Designing a nanobody against a PadR family regulator

An aspartate on the target's last helix offers a negative charge amid alanines, a leucine and a phenylalanine. It lies in the site our nanobody covers on this PadR family transcriptional regulator from Methylobacteriaceae. Every structure and outcome here is computed, and none rests on a binding measurement.

The target, possibly one domain of the protein: MADGLFRFIYAPSMGKLKPVYLYRLRLLYAAPRYYAPQSINHYLEKRGLIRRTGRALPARRHEEYEITEAGRSAFDAALAAPD

The starting nanobody, numbered sequentially rather than by an antibody scheme: EVQLQASGGGFVQPGGSLRLSCAASGADLDYYVGGWFRQAPGKEREFVSAIVGFSSDRHYYADSVKGRFTISRDNSKNTVYLQMNSLRAEDTATYYCAWRDIRRPSGGYTYWGQGTQVTVSS

Computed backbone of the complex, before any changes:
């Protein structure tokens, strides 16, 4: 289990998320979406910015994710901040 | 293509109020973050306030203006406002509005209006 330690070692600050994470949050801000396993979602989930809904497409090994309130707050703060 | 016009600056006594407006053309306000920045002579430009206008409007303020300034928007006029109350001499600056494309979240504030001067003096 690579829980909080992974977040602190490899994660940028909450106000300076890398573009790939901001674009993922933008998509999930609009609606929940299904994804195959991938590191972008693992990173965001460990930080509490997205979560699994419990729905899945078992034949394709996809799980549905949704943005959390912490994720909305982080995205909005990143957009409000200069630079 | 996006063009911003800032207005509403002027001279005011301490304790007074002004309302700044930032009207946009060439863009739909629903797709942008509207922000206000200010720069006094000899100082770096600083963030004042921003409104992120999704469904629930999140408002952000620099600590130096909280409780005195209120940001808002009017979608029918494609305009963002900054209501400035209880003005102080240290609020004297050129105020700039800037817009940031929500659909390009890593792009920063890329559209800037001309500044409008605010002078707070006895």
């Amino acid at each position: 289990m690579a829980d909080g330690l992974f977040r602190f070692i490899y994660a940028p600050s909450m106000g300076k998320l890398k573009p790939v994470y901001l674009y993922r949050l933008r998509l999930l801000y609009a609606a929940p979406r299904y994804y195959a396993p991938q590191s972008i979602n693992h990173y965001l989930e460990k930080r509490g910015l997205i979560r699994r809904t419990g729905r899945a497409l078992p034949a394709r090994r996809h799980e549905e994710y949704e943005i959390t309130e912490a994720g909305r707050s982080a995205f909005d703060a990143a957009l409000a901040a200069p630079d | 293509e996006v063009q911003l016009q800032a207005s509403g600056g002027g001279f005011v006594q301490p304790g007074g109020s002004l309302r700044l407006s930032c009207a946009a053309s060439g863009a739909d306000l629903d797709y942008y973050v509207g922000g206000w920045f200010r720069q006094a002579p000899g100082k770096e430009r600083e963030f004042v306030s921003a409104i992120v206008g999704f469904s629930s409007d999140r408002h952000y303020y620099a600590d130096s203006v909280k409780g005195r300034f209120t940001i808002s928007r009017d979608n029918s006029k494609n305009t963002v406002y900054l209501q400035m109350n209880s003005l102080r001499a240290e609020d004297t600056a050129t105020y700039y509005c800037a817009w940031r494309d929500i659909r390009r979240p890593s792009g920063g504030y890329t559209y800037w209006g001309q500044g409008t001067q605010v002078t707070v003096s006895s």

Each variant alters the working design, the best nanobody so far.

Problem. In CDR3, R100 packs against target L79 and hydrogen-bonds to the backbone of A78, L79 and A81. Does R100→S undermine what the working design does well?

Solution. Yes, it is predicted to, and no reliable pose emerges. Serine is probably too short to reach the carbonyls exposed where the target helix ends.

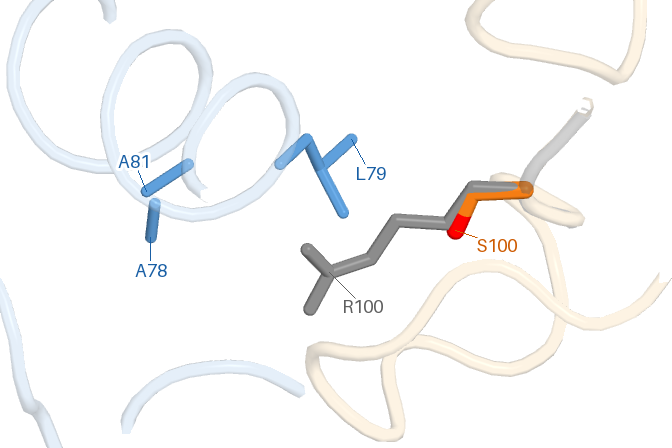
R100→S on the earlier pose near A78, L79 and A81, with the old side chain gray, the new orange and target residues blue. Dashes in these pictures mark polar contacts in a single prediction; the text goes by what most predictions agree on, which may be fewer bonds.

Problem. I102, in CDR3, rests on target L79. Can you tell me whether I102→T tends to improve or spoil binding?

Solution. It greatly improves predicted binding, and we keep it. T102 packs on target F75 and makes a backbone hydrogen bond to R26, while binder F54, R58 and P105 gain contacts. A smaller, polar residue may let the loop settle closer.

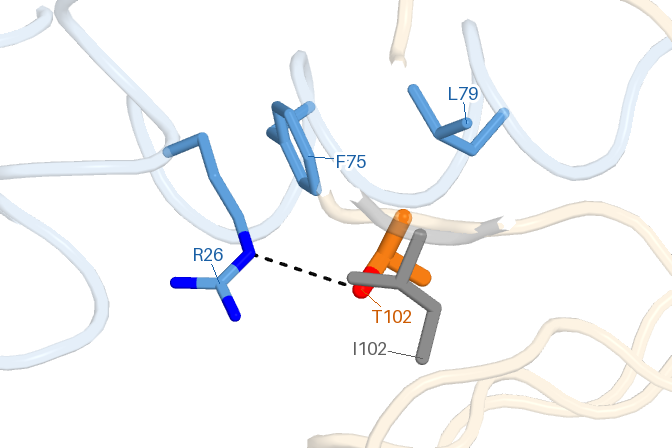
I102→T beside target R26, F75 and L79.

Problem. P105, in CDR3, nestles against target L22, Y23, F75 and L79. Suppose we are ordering P105→R: does it bind better or worse?

Solution. Far worse, by prediction, with no dependable pose. A long, charged side chain probably suits this hydrophobic patch poorly.

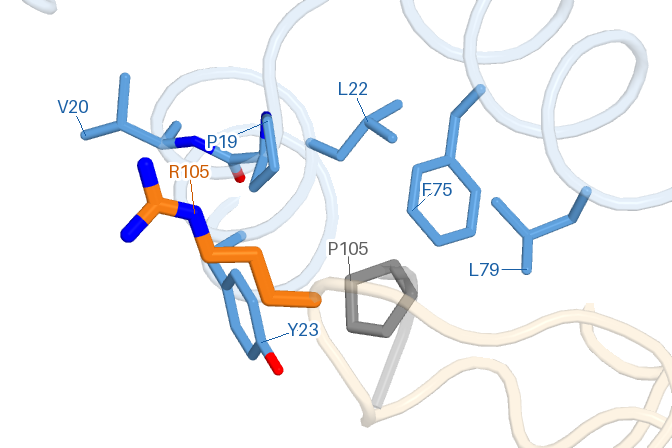
P105→R on the earlier pose near target L22, Y23, F75 and L79.

Problem. Binder R100 currently touches target L79 and bonds to the backbone of L79 and A81. Does R100→K undermine the working design?

Solution. Yes, predicted binding falls. Lysine reaches the backbone of A78 and L79 but misses A81, and nearby packing shifts. Arginine's broad guanidinium group probably spans the helix end better than a single amine.

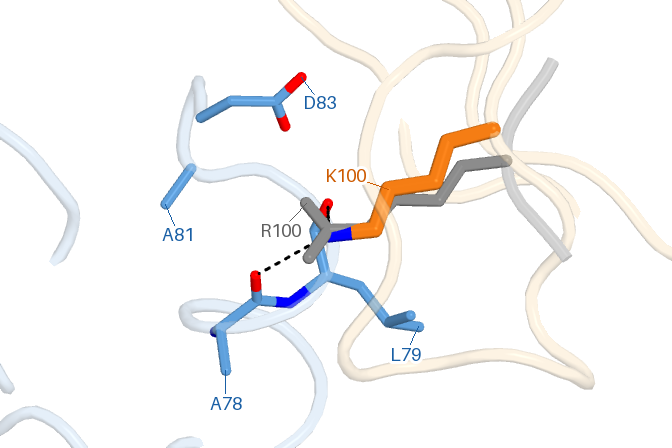
R100→K beside target A78, L79 and A81.

Problem. Does P105→I, replacing the ring that meets target L22, Y23, F75 and L79, tend to improve or spoil binding?

Solution. It is predicted to spoil it. Isoleucine keeps all but L79, while binder F54, S106 and Y109 each lose a contact. Hydrophobicity alone seems insufficient, and proline may also hold the loop in shape.

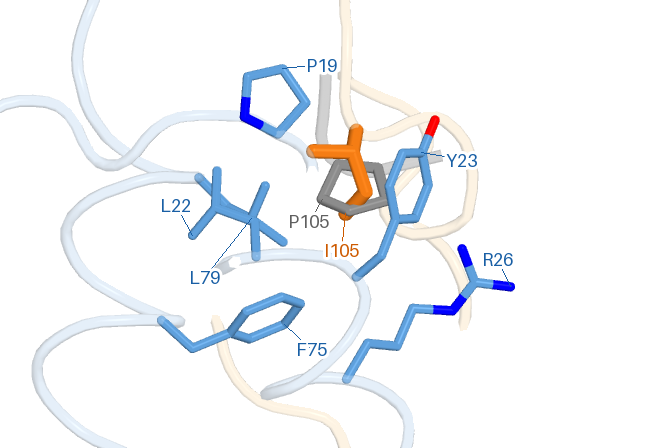
P105→I beside target L22, Y23, F75 and L79.

Problem. Y31, in CDR1, only grazes target R26. Would an order for Y31→G bring a better or worse binder?

Solution. Neither, as predicted binding is about the same. Glycine makes no lasting contact, so the ring probably contributes little. We leave Y31 in place.

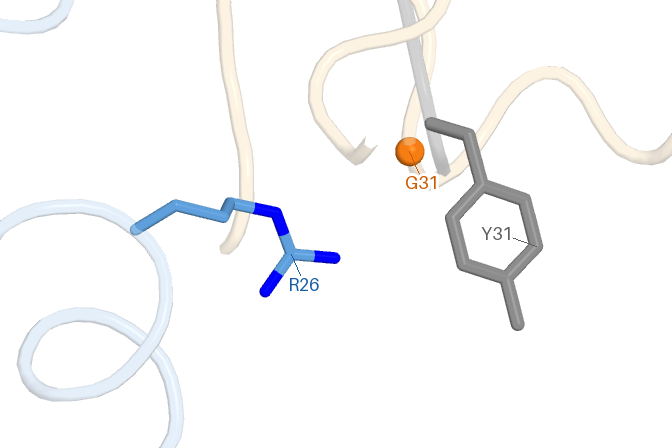
Y31→G near target R26.

Problem. S55, in CDR2, brushes target Y29 and D76. Does S55→K undermine the working design?

Solution. No, it builds on it in the prediction, and we keep it. K55 packs on target Y29 and hydrogen-bonds to the backbone of A30. Its length likely lets it lie along the ring and still reach a carbonyl.

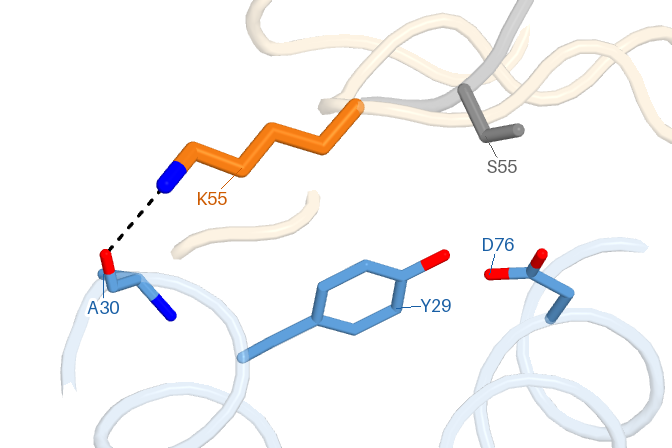
S55→K beside target Y29, A30 and D76.

Problem. G107, in CDR3, has no persistent target contact. Can you say whether G107→N tends to improve or spoil binding?

Solution. It seems to do neither in the model, so the working design stands. Binder R100 regains its bond to target A78, but N107 itself stays clear of the target, which may explain the tolerance.

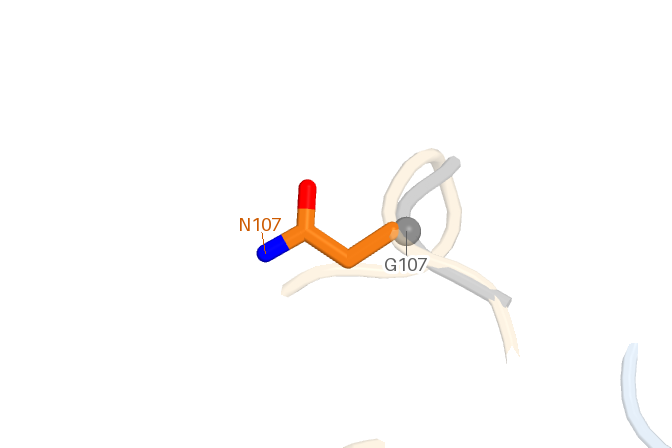
G107→N, with no target residue close enough to draw.

Problem. Binder T102 packs on target F75 and now bonds to R26 through both backbone and side chain. If we order the reversal, T102→I, is it better or worse?

Solution. Worse, with a predicted drop in binding. Isoleucine retains F75 but loses the bonds to R26, and binder F54 loses R26 too. This suggests that threonine's hydroxyl helps hold that arginine.

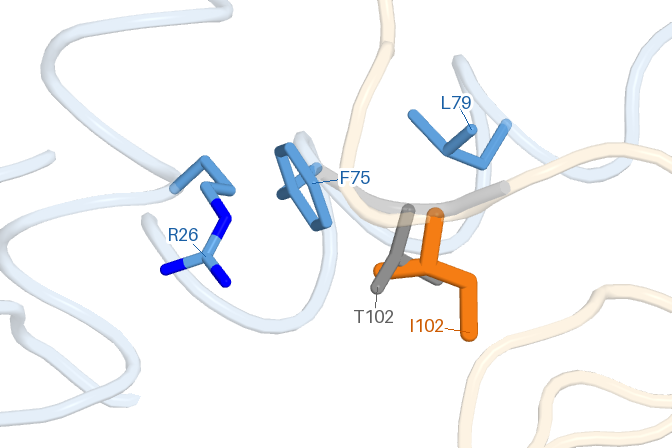
T102→I beside target R26, F75 and L79.

Problem. Binder K55 lies against target Y29 and bonds to the backbone of A30. Does K55→P undermine the working design?

Solution. Yes, severely, in the prediction. Proline holds no target contact, binder F54 leaves R26 and A30, and binder S56 loses its hydrogen bond to D76. The constrained backbone probably distorts CDR2.

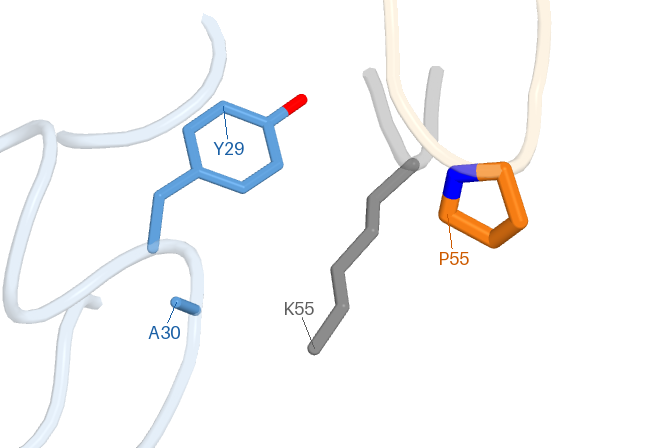
K55→P near target Y29 and A30.

Problem. Y109, in CDR3, packs on target A80, bonds to its backbone, and makes a backbone hydrogen bond to D83. Does Y109→N tend to improve or spoil binding?

Solution. It is expected to spoil it badly, and the pose becomes uncertain. Asparagine can hydrogen-bond, but likely lacks the reach and flat surface needed here.

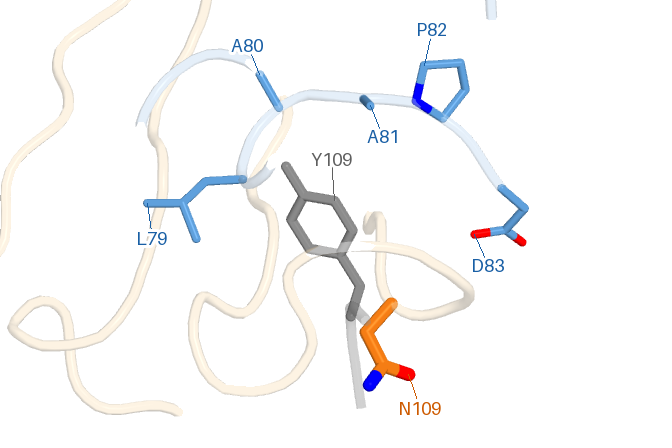
Y109→N near target A80, P82 and D83.

Problem. In CDR2, F54 packs on target R26, Y29 and A30, while R58 touches S73 and forms salt bridges with E69 and D76. Would ordering F54→Q with R58→D give better or worse binding?

Solution. Much worse, as modelled, with no trustworthy pose. Losing the ring and placing an acid beside two target acids could each hurt, but this variant cannot separate them.

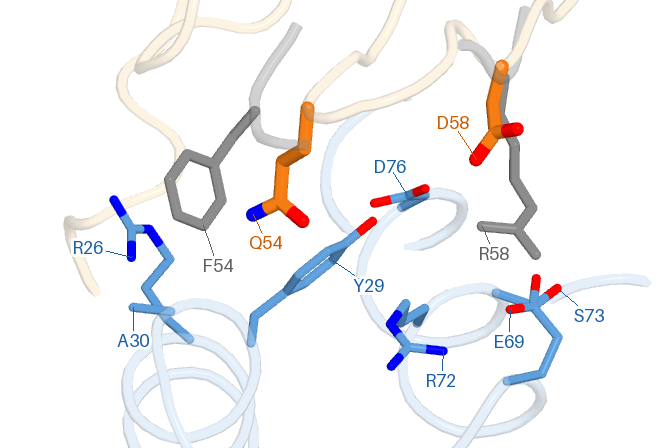
F54→Q and R58→D on the earlier pose near target R26, Y29, E69 and D76.

Problem. Binder T102 meets target R26 and F75, and P105 meets L22, Y23, F75 and L79. Do T102→Q and P105→L together undermine the working design?

Solution. Yes, the predicted loss is large. Q102 merely skims target L79, L105 trades L79 for R26, and CDR2 loses contacts at Y29 and A30. The larger side chains may shift the nanobody, though neither can be blamed alone.

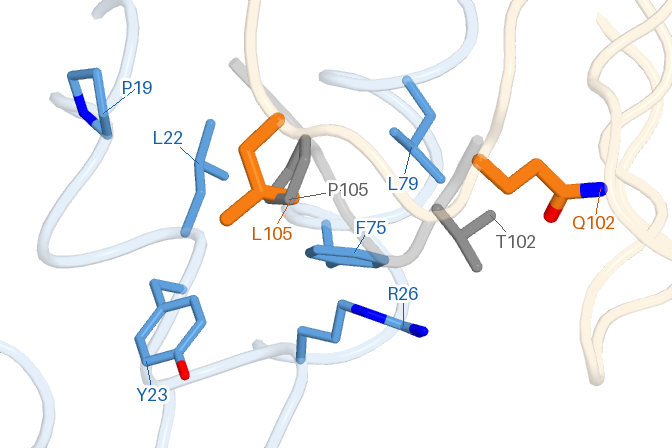
T102→Q and P105→L beside target L22, Y23, R26, F75 and L79.

Problem. In CDR3, S106 packs on target P19 and hydrogen-bonds to Y23, while G107 has no regular partner. Do S106→G and G107→N together tend to improve or spoil binding?

Solution. They improve predicted binding, and we keep both. G106 scarcely reaches P19 and Y23, N107 stays clear, and binder R100 regains A78, as it did with G107→N alone. Since that change was neutral by itself, the gain likely needs G106, perhaps for loop flexibility. The contacts do not explain it.

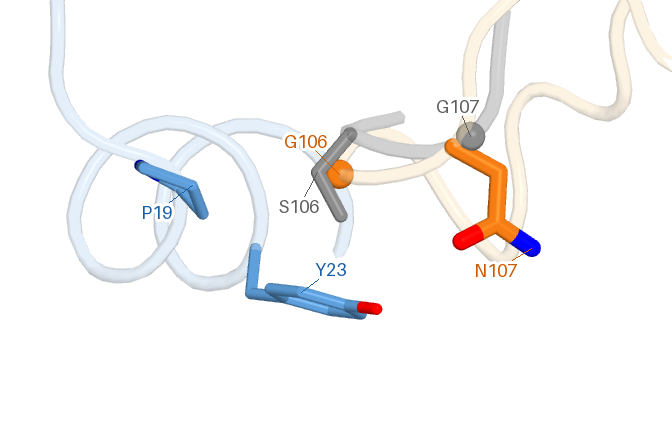
S106→G and G107→N near target P19 and Y23.

Problem. S56, in CDR2, hydrogen-bonds to target D76, and binder Y109 holds A80 and D83. Is a variant with S56→T and Y109→Q a better or worse one to order?

Solution. Far worse by prediction, with no convincing pose. Losing the tyrosine is a plausible cause, given Y109→N, but threonine's share is unknown.

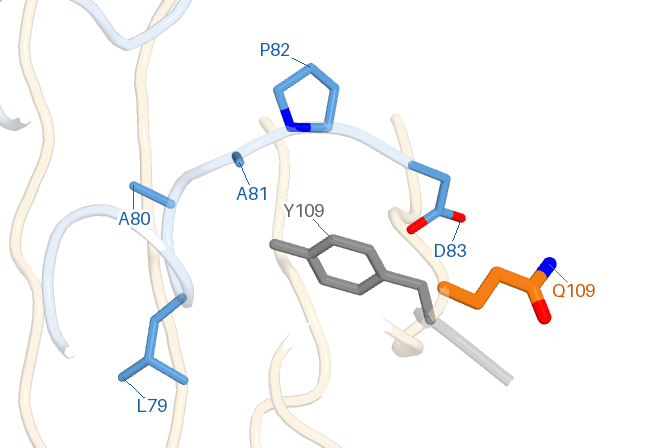
Y109→Q near target A80, P82 and D83.

Problem. Binder R58 bridges target E69 and D76 and rests on S73. Does R58→K undermine the working design?

Solution. Yes, predicted binding weakens. Lysine keeps the D76 salt bridge and hydrogen-bonds to S73, but loses E69. Arginine's wider charged group probably serves both acids at once.

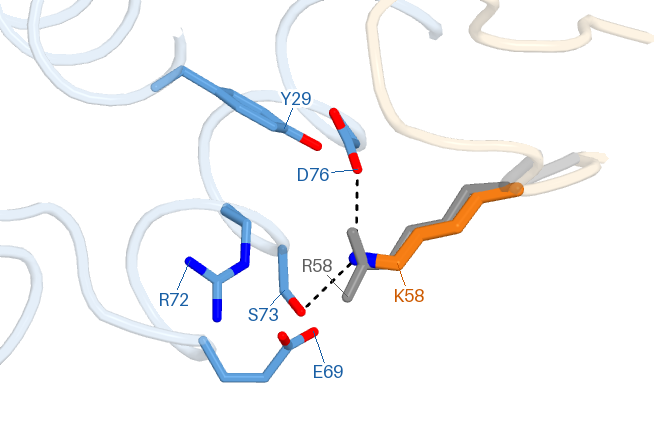
R58→K beside target E69, S73 and D76.

Problem. Binder R100 packs on target L79 and bonds to the backbone of A78, L79 and A81. Does R100→W tend to improve or spoil binding?

Solution. It is predicted to spoil it heavily, leaving no credible pose. Tryptophan's rigid, uncharged ring probably cannot reproduce arginine's fan of hydrogen bonds.

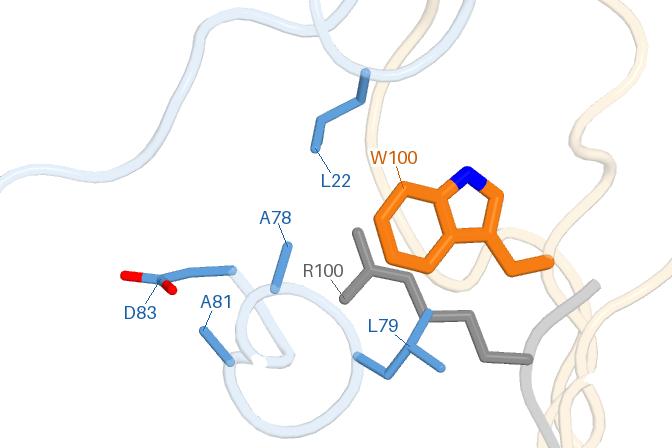
R100→W near target A78, L79 and A81.

The best design carries I102→T, S55→K, S106→G and G107→N. Its interface is confidently modelled, and it is predicted to bind far better than the start.

Its sequence: EVQLQASGGGFVQPGGSLRLSCAASGADLDYYVGGWFRQAPGKEREFVSAIVGFKSDRHYYADSVKGRFTISRDNSKNTVYLQMNSLRAEDTATYYCAWRDTRRPGNGYTYWGQGTQVTVSS

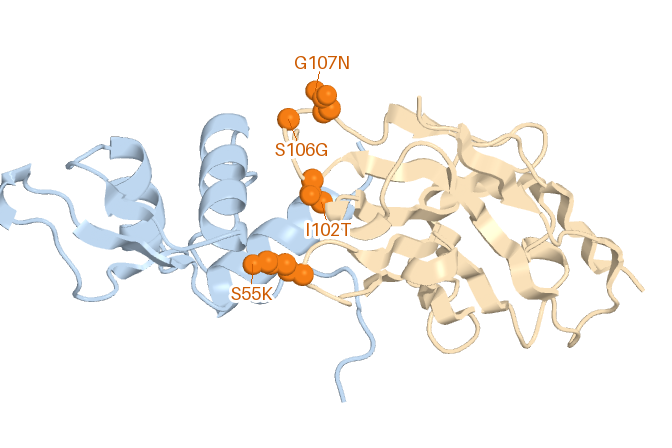
The final complex, with the target pale blue, the binder pale orange and changed side chains as orange spheres.

What does this target want? The predictions favor arginine at binder 100 for the backbone of target A78, L79 and A81, and at binder 58 for the acids E69 and D76. Lysine falls short at both. They favor proline at 105 for the patch of target L22, Y23, F75 and L79, a small, polar threonine at 102 between R26 and F75, lysine at 55 along Y29, and tyrosine at 109 against A80. Glycine at 106 is favored alongside asparagine at 107.

Binder F54 and S56 also contact the target, but are changed only in pairs, so their needs are less certain. Binder V33, F37, F47, A50, V52 and Y60 supply untested packing, mainly from target D76 to P82. The predictions argue against proline at 55, short or aromatic replacements at 100, bulkier or charged residues at 105, and trading the ring at 109 for an amide.